# An antibody Fv against a HigA antidote protein

The surface this antibody covers is mostly helical, with leucines and aromatic rings flanked by an aspartate on one side and two lysines on the other. It belongs to a HigA-family addiction module antidote protein from Rhizobium rosettiformans.

Target sequence: MSDFPPVHPGEVLIGDFLKPLGLSQKVLAKALCISQTHISDVVNGRRAISAETALRLSRYFGTTAEFWIGMQATYELELARDHYQHIIDAEVKPCIA

Starting antibody: VH: EVQLVESGGGLVQPGGSLRLSCAASEFTIETNVMSWVRQAPGKGLEWVSVIKLRGFTRYADSVKGRFTISRDNSKNTLYLQMNSLRAEDTGVYYCARLDKLAFDYWGQGTLVTVSS VL: DIQMTQSPSSLSASVGDRVTITCQASQDVDTVLNWYQQKPGKAPKLLIFDATSLQTGVPSRFSASGSGTDFTFTISSLQPEDIATYYCHQGFSIIGTFGQGTRLEIK

Co-folded model of the target and the binder:
């Protein structure tokens, strides 16, 4: 198990973008032209950042879309490691080259 | 008390270059959103550039490709590298902190004059 | 870009007068609208952020209202030290856009 829980990209959105700018979820949703519920779900870790949402975020904030998609992929992988790695290590043997 | 002190302004010919500096005290530039705003003589305020926490930057269309915002966190200093200067770039350049989507602290400005 | 239009471009008023300046955005900026004061030869100073919130240390005679596209800035009783140019600024696009300014003079 890692020493820290995996970081959902919604935590980065709040901690590195919304809070430093004083930007509310309401204003962000309006600026991205998506629902407040959608933003709330992303921020609270209930919804993955899709490719479309990553493109909207990148256009508004001046990031790459890959920045958001990469964090989402990393989050999902780390979560799977925490949950499945010990089972996989027991069930799957490495292929010896 | 928060202070921002700009320097590096001066007279330059069209096509020339200048580097502006903004030294900050009583807060850390690395953990704040910082911006340059300019004012042509007798004119209003125009946003120029911003640098955000993770180093992402944005530029006004009028300066894209010519100006580069950067920071040196060890010196707590913000920079604006201005290349290919034009007459319309003449003005007072302010460095400012963006907080709550407003510029809450401003330096006193440094004058840039682009003239033959 | 989001354009900001201030009215009037200039005005003169007497000490003690109520002064009103308006600002109109070309599109909805929610409440992300700020007001700055710039005295001659000085840097701008933030007076009001988020449409209505007074910055720390700003006298209570300054106030503002509005949301969406129409915003109003008011000085309830003009003082001699209020001679300045006043700017609105939308921060909705993060980088924002300034109005053209309103020059305020004392009669």
């Amino acid at each position: 198990m890692s020493d820290f829980p995996p970081v959902h990209p919604g935590e980065v959105l709040i901690g590195d973008f919304l809070k430093p700018l004083g930007l509310s979820q309401k204003v962000l949703a309006k600026a991205l032209c998506i629902s407040q519920t959608h933003i709330s779900d992303v921020v609270n870790g209930r919804r993955a950042i899709s490719a479309e949402t990553a493109l909207r975020l990148s256009r508004y904030f001046g990031t790459t879309a890959e920045f958001w998609i990469g964090m989402q992929a990393t989050y999902e992988l780390e979560l799977a490691r925490d949950h499945y790695q010990h089972i996989i290590d027991a069930e799957v043997k490495p292929c010896i080259a | 008390e928060v202070q921002l002190v700009e320097s590096g302004g001066g007279l330059v010919q069209p096509g020339g270059s200048l580097r502006l500096s903004c030294a900050a005290s009583e807060f850390t530039i690395e953990t704040n959103v910082m911006s340059w705003v300019r004012q042509a003589p007798g004119k209003g305020l125009e946003w120029v550039s911003v640098i955000k926490l993770r180093g992402f930057t944005r530029y006004a269309d009028s300066v894209k490709g010519r100006f580069t915002i950067s920071r040196d966190n060890s010196k707590n200093t913000l920079y604006l590298q201005m290349n290919s200067l034009r007459a319309e770039d003449t003005g007072v350049y302010y460095c400012a902190r963006l907080d709550k989507l407003a510029f809450d602290y401003w330096g006193q400005g440094t004058l840039v004059t682009v003239s033959s | 870009d989001i354009q900001m239009t201030q009215s009037p471009s200039s005005l003169s008023a007497s000490v003690g007068d109520r002064v009103t300046i308006t600002c109109q955005a070309s599109q909805d900026v929610d409440t992300v609208l700020n007001w700055y004061q710039q005295k001659p030869g000085k840097a701008p100073k933030l007076l009001i952020f988020d449409a209505t919130s007074l910055q720390t240390g700003v006298p209570s005679r300054f106030s503002a209202s509005g949301s969406g596209t129409d915003f109003t800035f008011t000085i309830s009783s003009l003082q001699p030290e209020d001679i300045a140019t006043y700017y609105c600024h939308q921060g909705f696009s993060i980088i924002g856009t300034f109005g053209q300014g309103t020059r305020l003079e004392i009669k």

Antibody residues are marked HC (heavy chain) or LC (light chain), and numbering runs sequentially along each chain. Every structure and outcome here comes from prediction, and no binding has been measured. Each variant is made from and compared with the template, the best design so far.

## The contacts around target L21 and Y60

What happens when HC K52N, R58V and L101D arrive together? In CDR-H2, HC K52 hydrogen bonds to the backbone of target F61, and HC R58 to that of R59 and Y60. In CDR-H3, HC L101 rests against target L21 and L23 and forms a backbone hydrogen bond with L21. The combination is predicted to be severely damaging, leaving no reliable complex. A charge among leucines is a plausible cause, though the three effects cannot be separated.

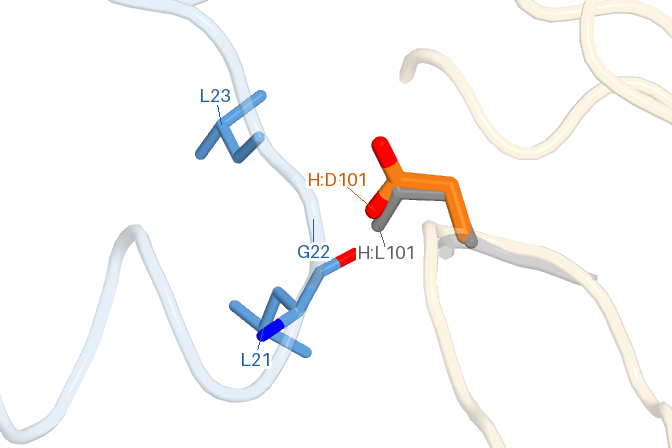
HC L101D, overlaid on the template's pose near target L21, G22 and L23, with the old side chain gray, the new one orange and the target blue. Throughout, dashed lines are the polar contacts of just the one model drawn; a bond that most other predictions lack is treated as absent in the text.

Can LC F92V stand in for a ring? This CDR-L3 phenylalanine lies across target V27, K30 and A31, while its backbone hydrogen bonds to Y60. Predicted binding is far weaker. The model finds no dependable placement, probably because valine covers too little of that helix.

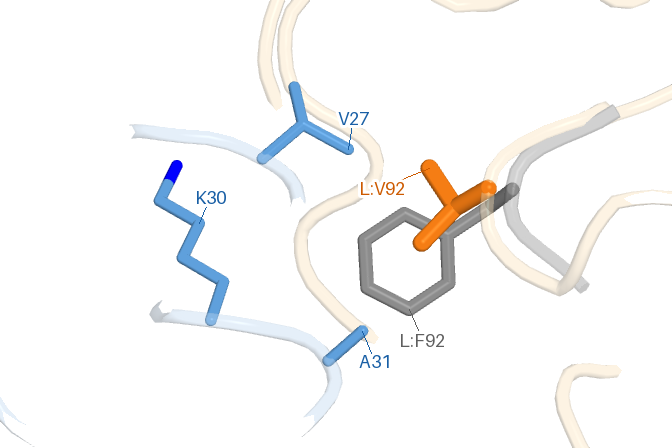
LC F92V beside target V27, K30 and A31.

What about HC R54N with LC F92I and I94F? HC R54 forms a salt bridge with target D16 and touches F67, LC F92 covers the V27 patch, and LC I94 nestles against L21, Y60 and F61. The result is computed to be highly unfavorable. Without a trustworthy pose, the missing charge and the two reshaped hydrophobic contacts all remain suspects.

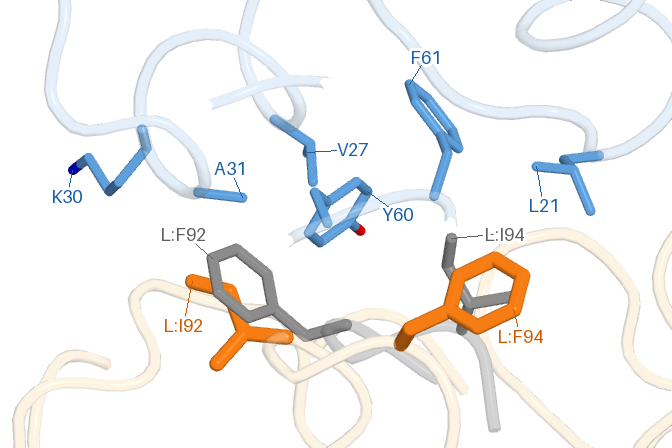
LC F92I and I94F with target L21, V27, K30, A31, Y60 and F61.

How does LC I94D fare alone, putting an acid where isoleucine meets target L21, Y60 and F61? It is predicted to be very damaging, and the docking becomes uncertain. Burying a carboxylate there would likely strip away its water with no positive partner to compensate.

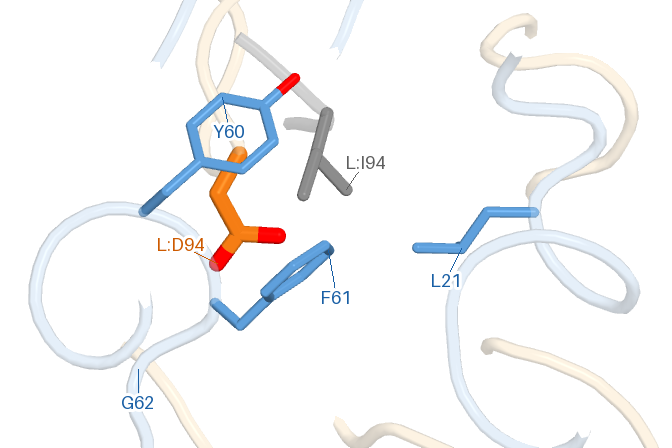
LC I94D near target L21, Y60, F61 and G62.

## The aromatic and charged flanks

What follows from HC F56G, which removes the CDR-H2 ring lying against target F17, T63 and F67? Predicted binding is weaker. Glycine makes no lasting contact, and HC V33 also loses target L21 while HC L53 loses D16. The ring seems to help seat its neighbors as well as covering its own patch.

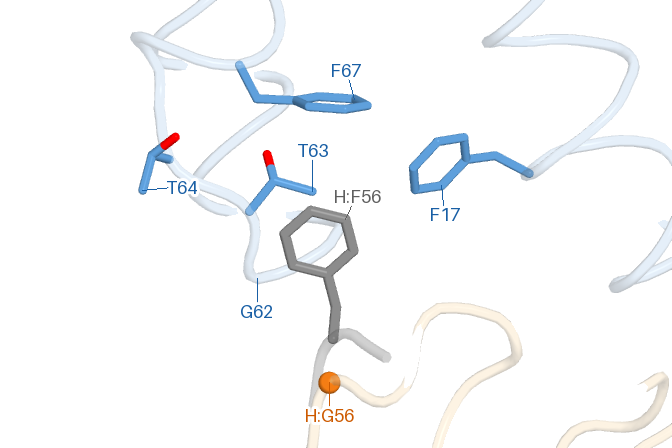
HC F56G with target F17, G62, T63, T64 and F67.

Does LC D30W suit CDR-L1, where the aspartate pairs with target K26 and K30 and touches V27? The mutation is computed to be strongly unfavorable, with no credible arrangement of the complex. Tryptophan cannot form either salt bridge, and its bulk may crowd the helix.

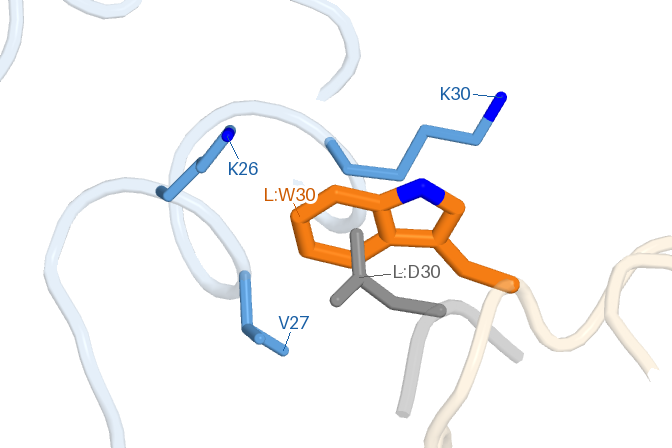
LC D30W facing target K26, V27 and K30.

How do two isoleucines, HC L53I and LC F92I, compare with a leucine on target D16 and P20 and a phenylalanine on V27, K30 and A31? Predicted binding weakens. HC I53 touches only P20, and LC I92 keeps V27 and the Y60 hydrogen bond but misses K30 and A31. HC L101 also slips off target L23. Shorter reach is a likely explanation, although neither mutation is isolated.

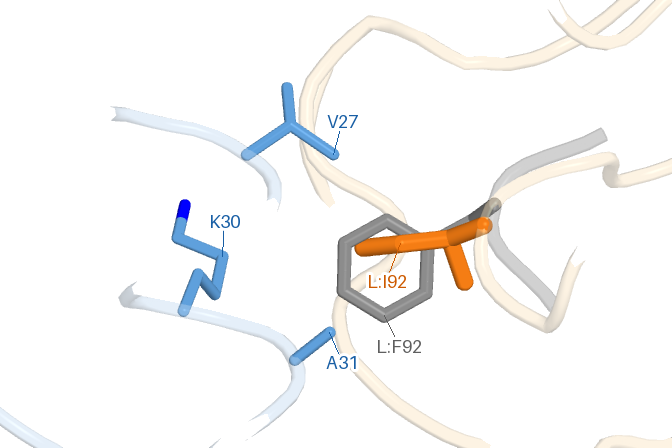
LC F92I against target V27, K30 and A31.

## CDR-H3 and the target's L21 turn

What if CDR-H3 takes HC L98S, K100G and L101I at once? HC L98 only grazes target P20 and L21, whereas HC K100 and L101 both bond to L21 backbone to backbone, with L101 also contacting L23. The set is predicted to be heavily damaging, and no convincing complex emerges. Backbone bonds depend on loop shape, which a flexible glycine or a beta-branched isoleucine could disturb.

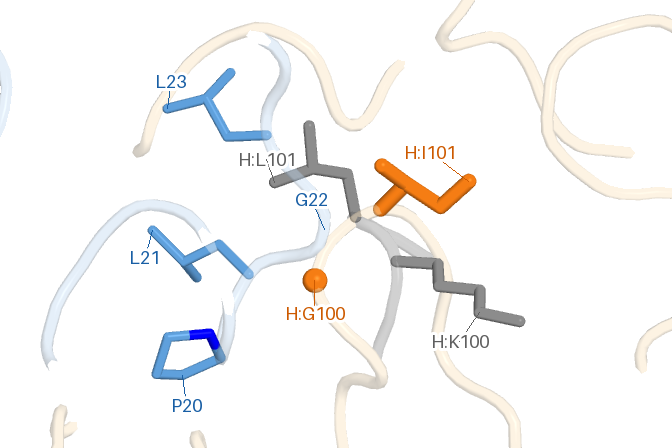
HC L101I and K100G, overlaid on the template's pose near target P20, L21, G22 and L23.

Would HC L101Y fit the leucine's place against target L21 and L23? Predicted binding is much weaker, and the pose is unresolved. The rigid ring may be too large for this spot.

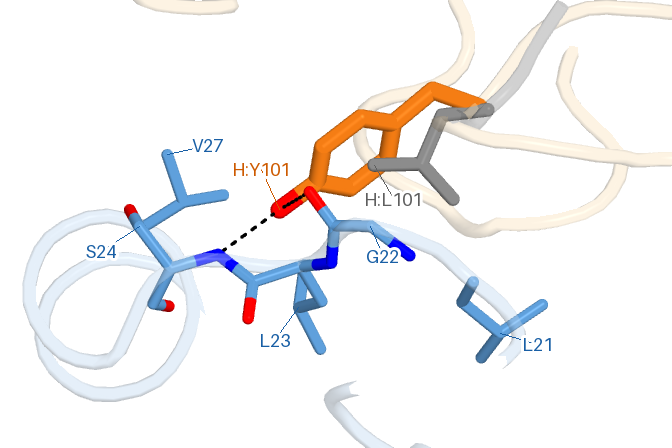
HC L101Y with target L21, G22, L23, S24 and V27.

And HC L101N, which offers those same target leucines a side chain nearer the original size? This variant is computed to be very unfavorable, again without a settled pose. Asparagine has a similar outline but a polar tip. Taken with the tyrosine, it suggests that both size and hydrophobicity matter here.

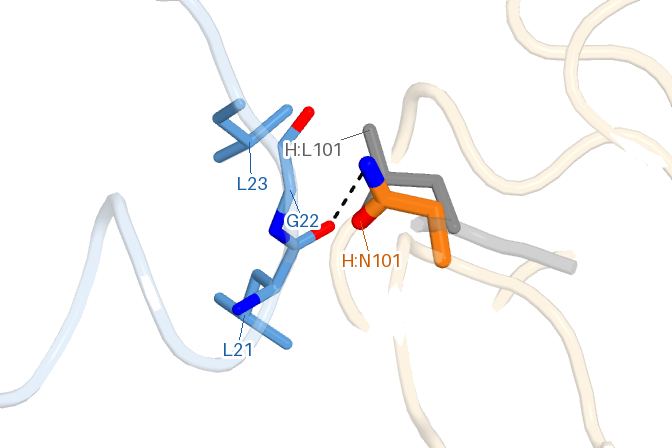
HC L101N beside target L21, G22 and L23.

## CDR-H2 and the light-chain loops

What does HC R58S do, shortening the side chain that hydrogen bonds to the backbone of target R59 and Y60? It is predicted to be advantageous, and the variant becomes the template. Serine gives up both bonds and merely brushes target G62, so the contacts do not explain the gain. Removing a positive charge near target R59 is one possibility.

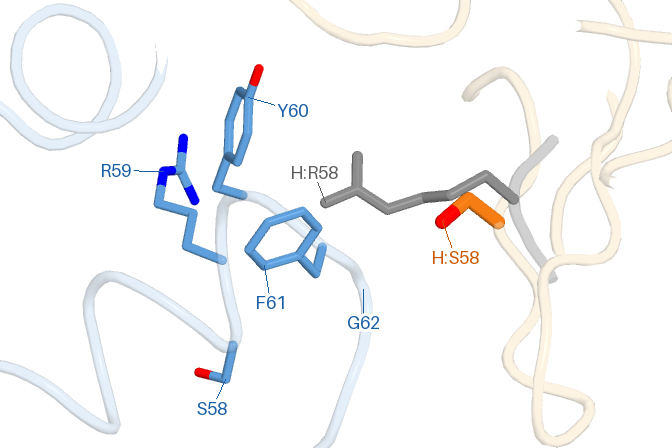
HC R58S near target S58, R59, Y60, F61 and G62.

On this template, how does LC F92T handle the ring's patch of target V27, K30 and A31? Predicted binding is far weaker, with no reliable docking. Like valine, threonine is short and branched, and probably leaves much of the patch uncovered.

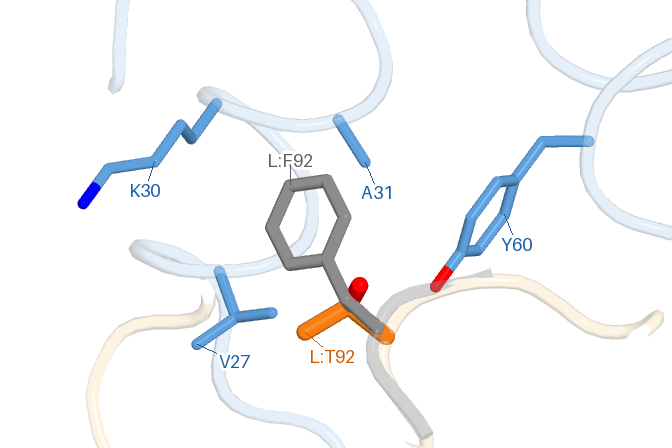
LC F92T with target V27, K30, A31 and Y60.

Do HC G55D in CDR-H2 and LC S53T in CDR-L2 matter, when neither original residue keeps a contact with the target? The pair is predicted to be tolerated, with essentially no change, and the template stays. Neither replacement engages the target, which likely explains the indifference.

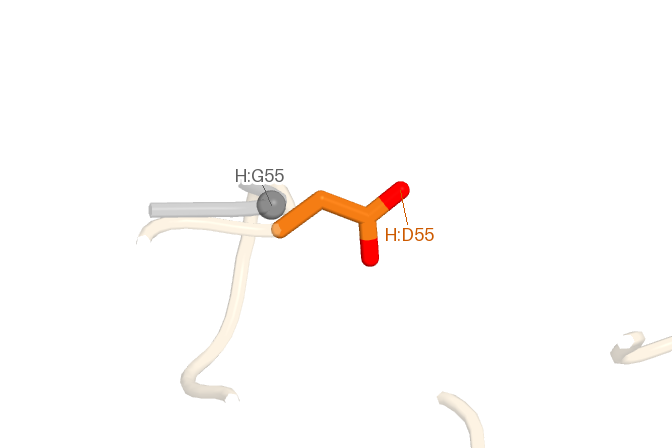
HC G55D, with no target residue close enough to show.

What comes of combining HC F56I and D99E with LC D28R? HC F56 covers target F17, T63 and F67, HC D99 skims P20 and L21, and LC D28 forms a salt bridge with K30. The variant is predicted to be severely damaging and yields no dependable pose. Arginine could repel target K30 and isoleucine could underfill the ring's place, but their shares are unknown.

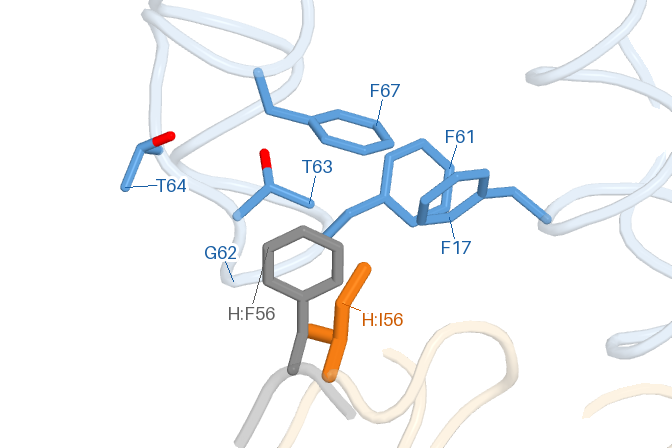
HC F56I among target F17, F61, G62, T63, T64 and F67.

What do two leucines, HC K52L and LC I94L, bring? The lysine hydrogen bonds to the backbone of target F61, and the isoleucine sits against L21, Y60 and F61. Predicted binding is stronger, so both enter the template. HC L52 now lies against target F17 and F61, while LC L94 keeps all three partners. Trading a charged group for hydrophobic contact between aromatic rings plausibly helps, though the mutations are tested together.

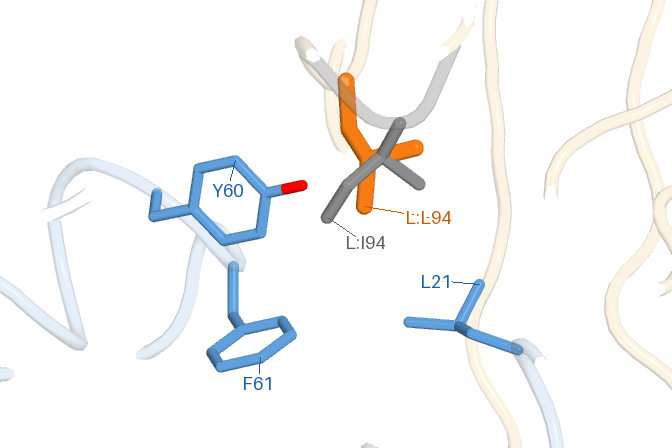
LC I94L against target L21, Y60 and F61.

How do HC L53V, HC S58Q and LC G91L work together? In this template HC L53 touches target P20, HC S58 lightly meets F61 and G62, and LC G91 has no lasting partner. The trio is computed to be favorable and is carried forward. HC V53 keeps P20, HC Q58 bonds to the Y60 backbone and contacts G62, and LC L91 just reaches Y60. Elsewhere, HC R54 gains target F17 and HC L98 settles onto L21, while LC D30 loses V27. Glutamine may supply a useful hydrogen bond without arginine's charge, but the credit belongs to the set.

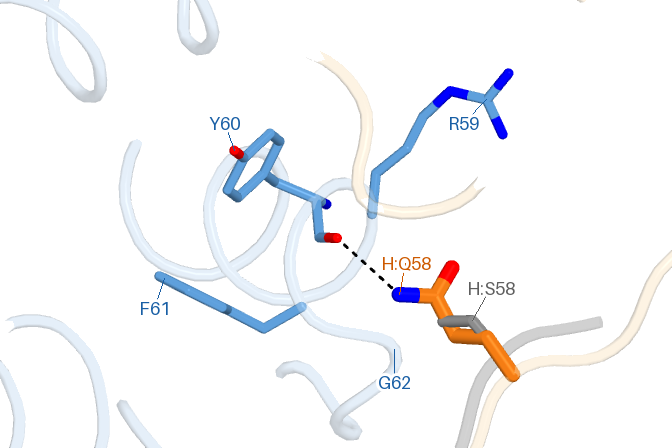
HC S58Q near target R59, Y60, F61 and G62.

What if LC S53T accompanies LC L94I, restoring the starting isoleucine? The serine has no regular target contact, and the leucine meets target L21, Y60 and F61. Predicted binding is about the same, and the template is retained. LC T53 makes no contact, and LC I94 keeps L21 and Y60 but loses F61, apparently at little cost.

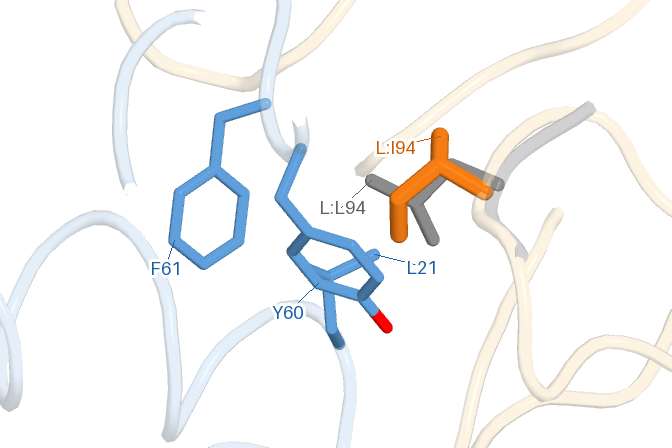
LC L94I beside target L21, Y60 and F61.

And if LC L94I, at that same three-residue patch, is paired with HC F103L, a CDR-H3 position with no sustained target contact? The pair is predicted to be tolerated, without improving on the template. HC L103 does not engage the target, and LC I94 again misses F61. Either isomer seems to serve at LC 94, hinting that HC K52L supplied more of the earlier shared gain.

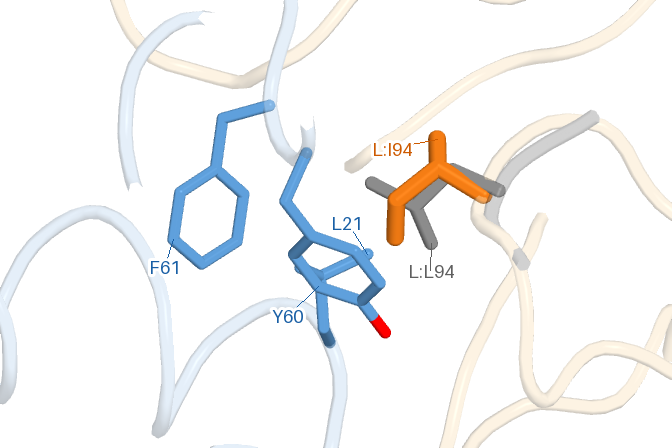
LC L94I with target L21, Y60 and F61.

## What this surface asks of a binder

The best design carries HC K52L, L53V and R58Q with LC G91L and I94L. Its modelled interface is confident, and its predicted binding is far stronger than at the start.

Its sequence: VH: EVQLVESGGGLVQPGGSLRLSCAASEFTIETNVMSWVRQAPGKGLEWVSVILVRGFTQYADSVKGRFTISRDNSKNTLYLQMNSLRAEDTGVYYCARLDKLAFDYWGQGTLVTVSS VL: DIQMTQSPSSLSASVGDRVTITCQASQDVDTVLNWYQQKPGKAPKLLIFDATSLQTGVPSRFSASGSGTDFTFTISSLQPEDIATYYCHQLFSLIGTFGQGTRLEIK

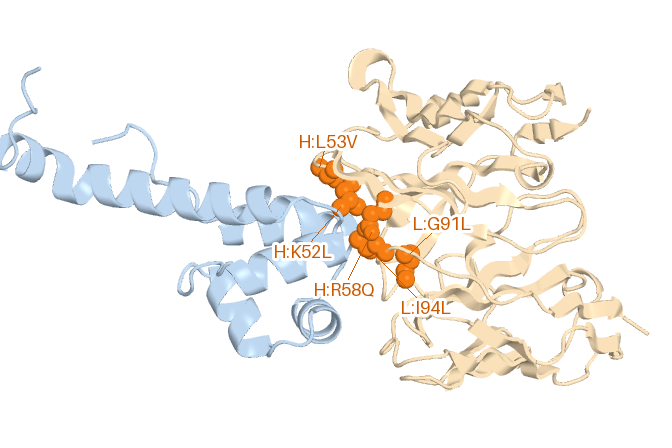
The whole final complex, with the target pale blue, the antibody pale orange and side chains that differ from the start as orange spheres.

The predictions favor a hydrophobic center with well-matched shapes: leucine at HC 101 by the target's L21 turn, leucine or isoleucine at LC 94 against L21 and Y60, and probably leucine at HC 52 against F17 and F61. They favor phenylalanine on both flanks, at HC 56 against target F17 and F67 and at LC 92 across V27, K30 and A31.

At the rim, they favor keeping LC D30 opposite target K26 and K30. The salt bridges from LC D28 to K30 and HC R54 to D16 also look worth preserving, although neither is tested alone. At HC 58, a neutral polar side chain is preferred to arginine.

The changes to avoid, according to these predictions, are shrinking either phenylalanine, placing an acid at LC 94, making HC 101 polar or bulky, and replacing LC D30 with a large uncharged ring.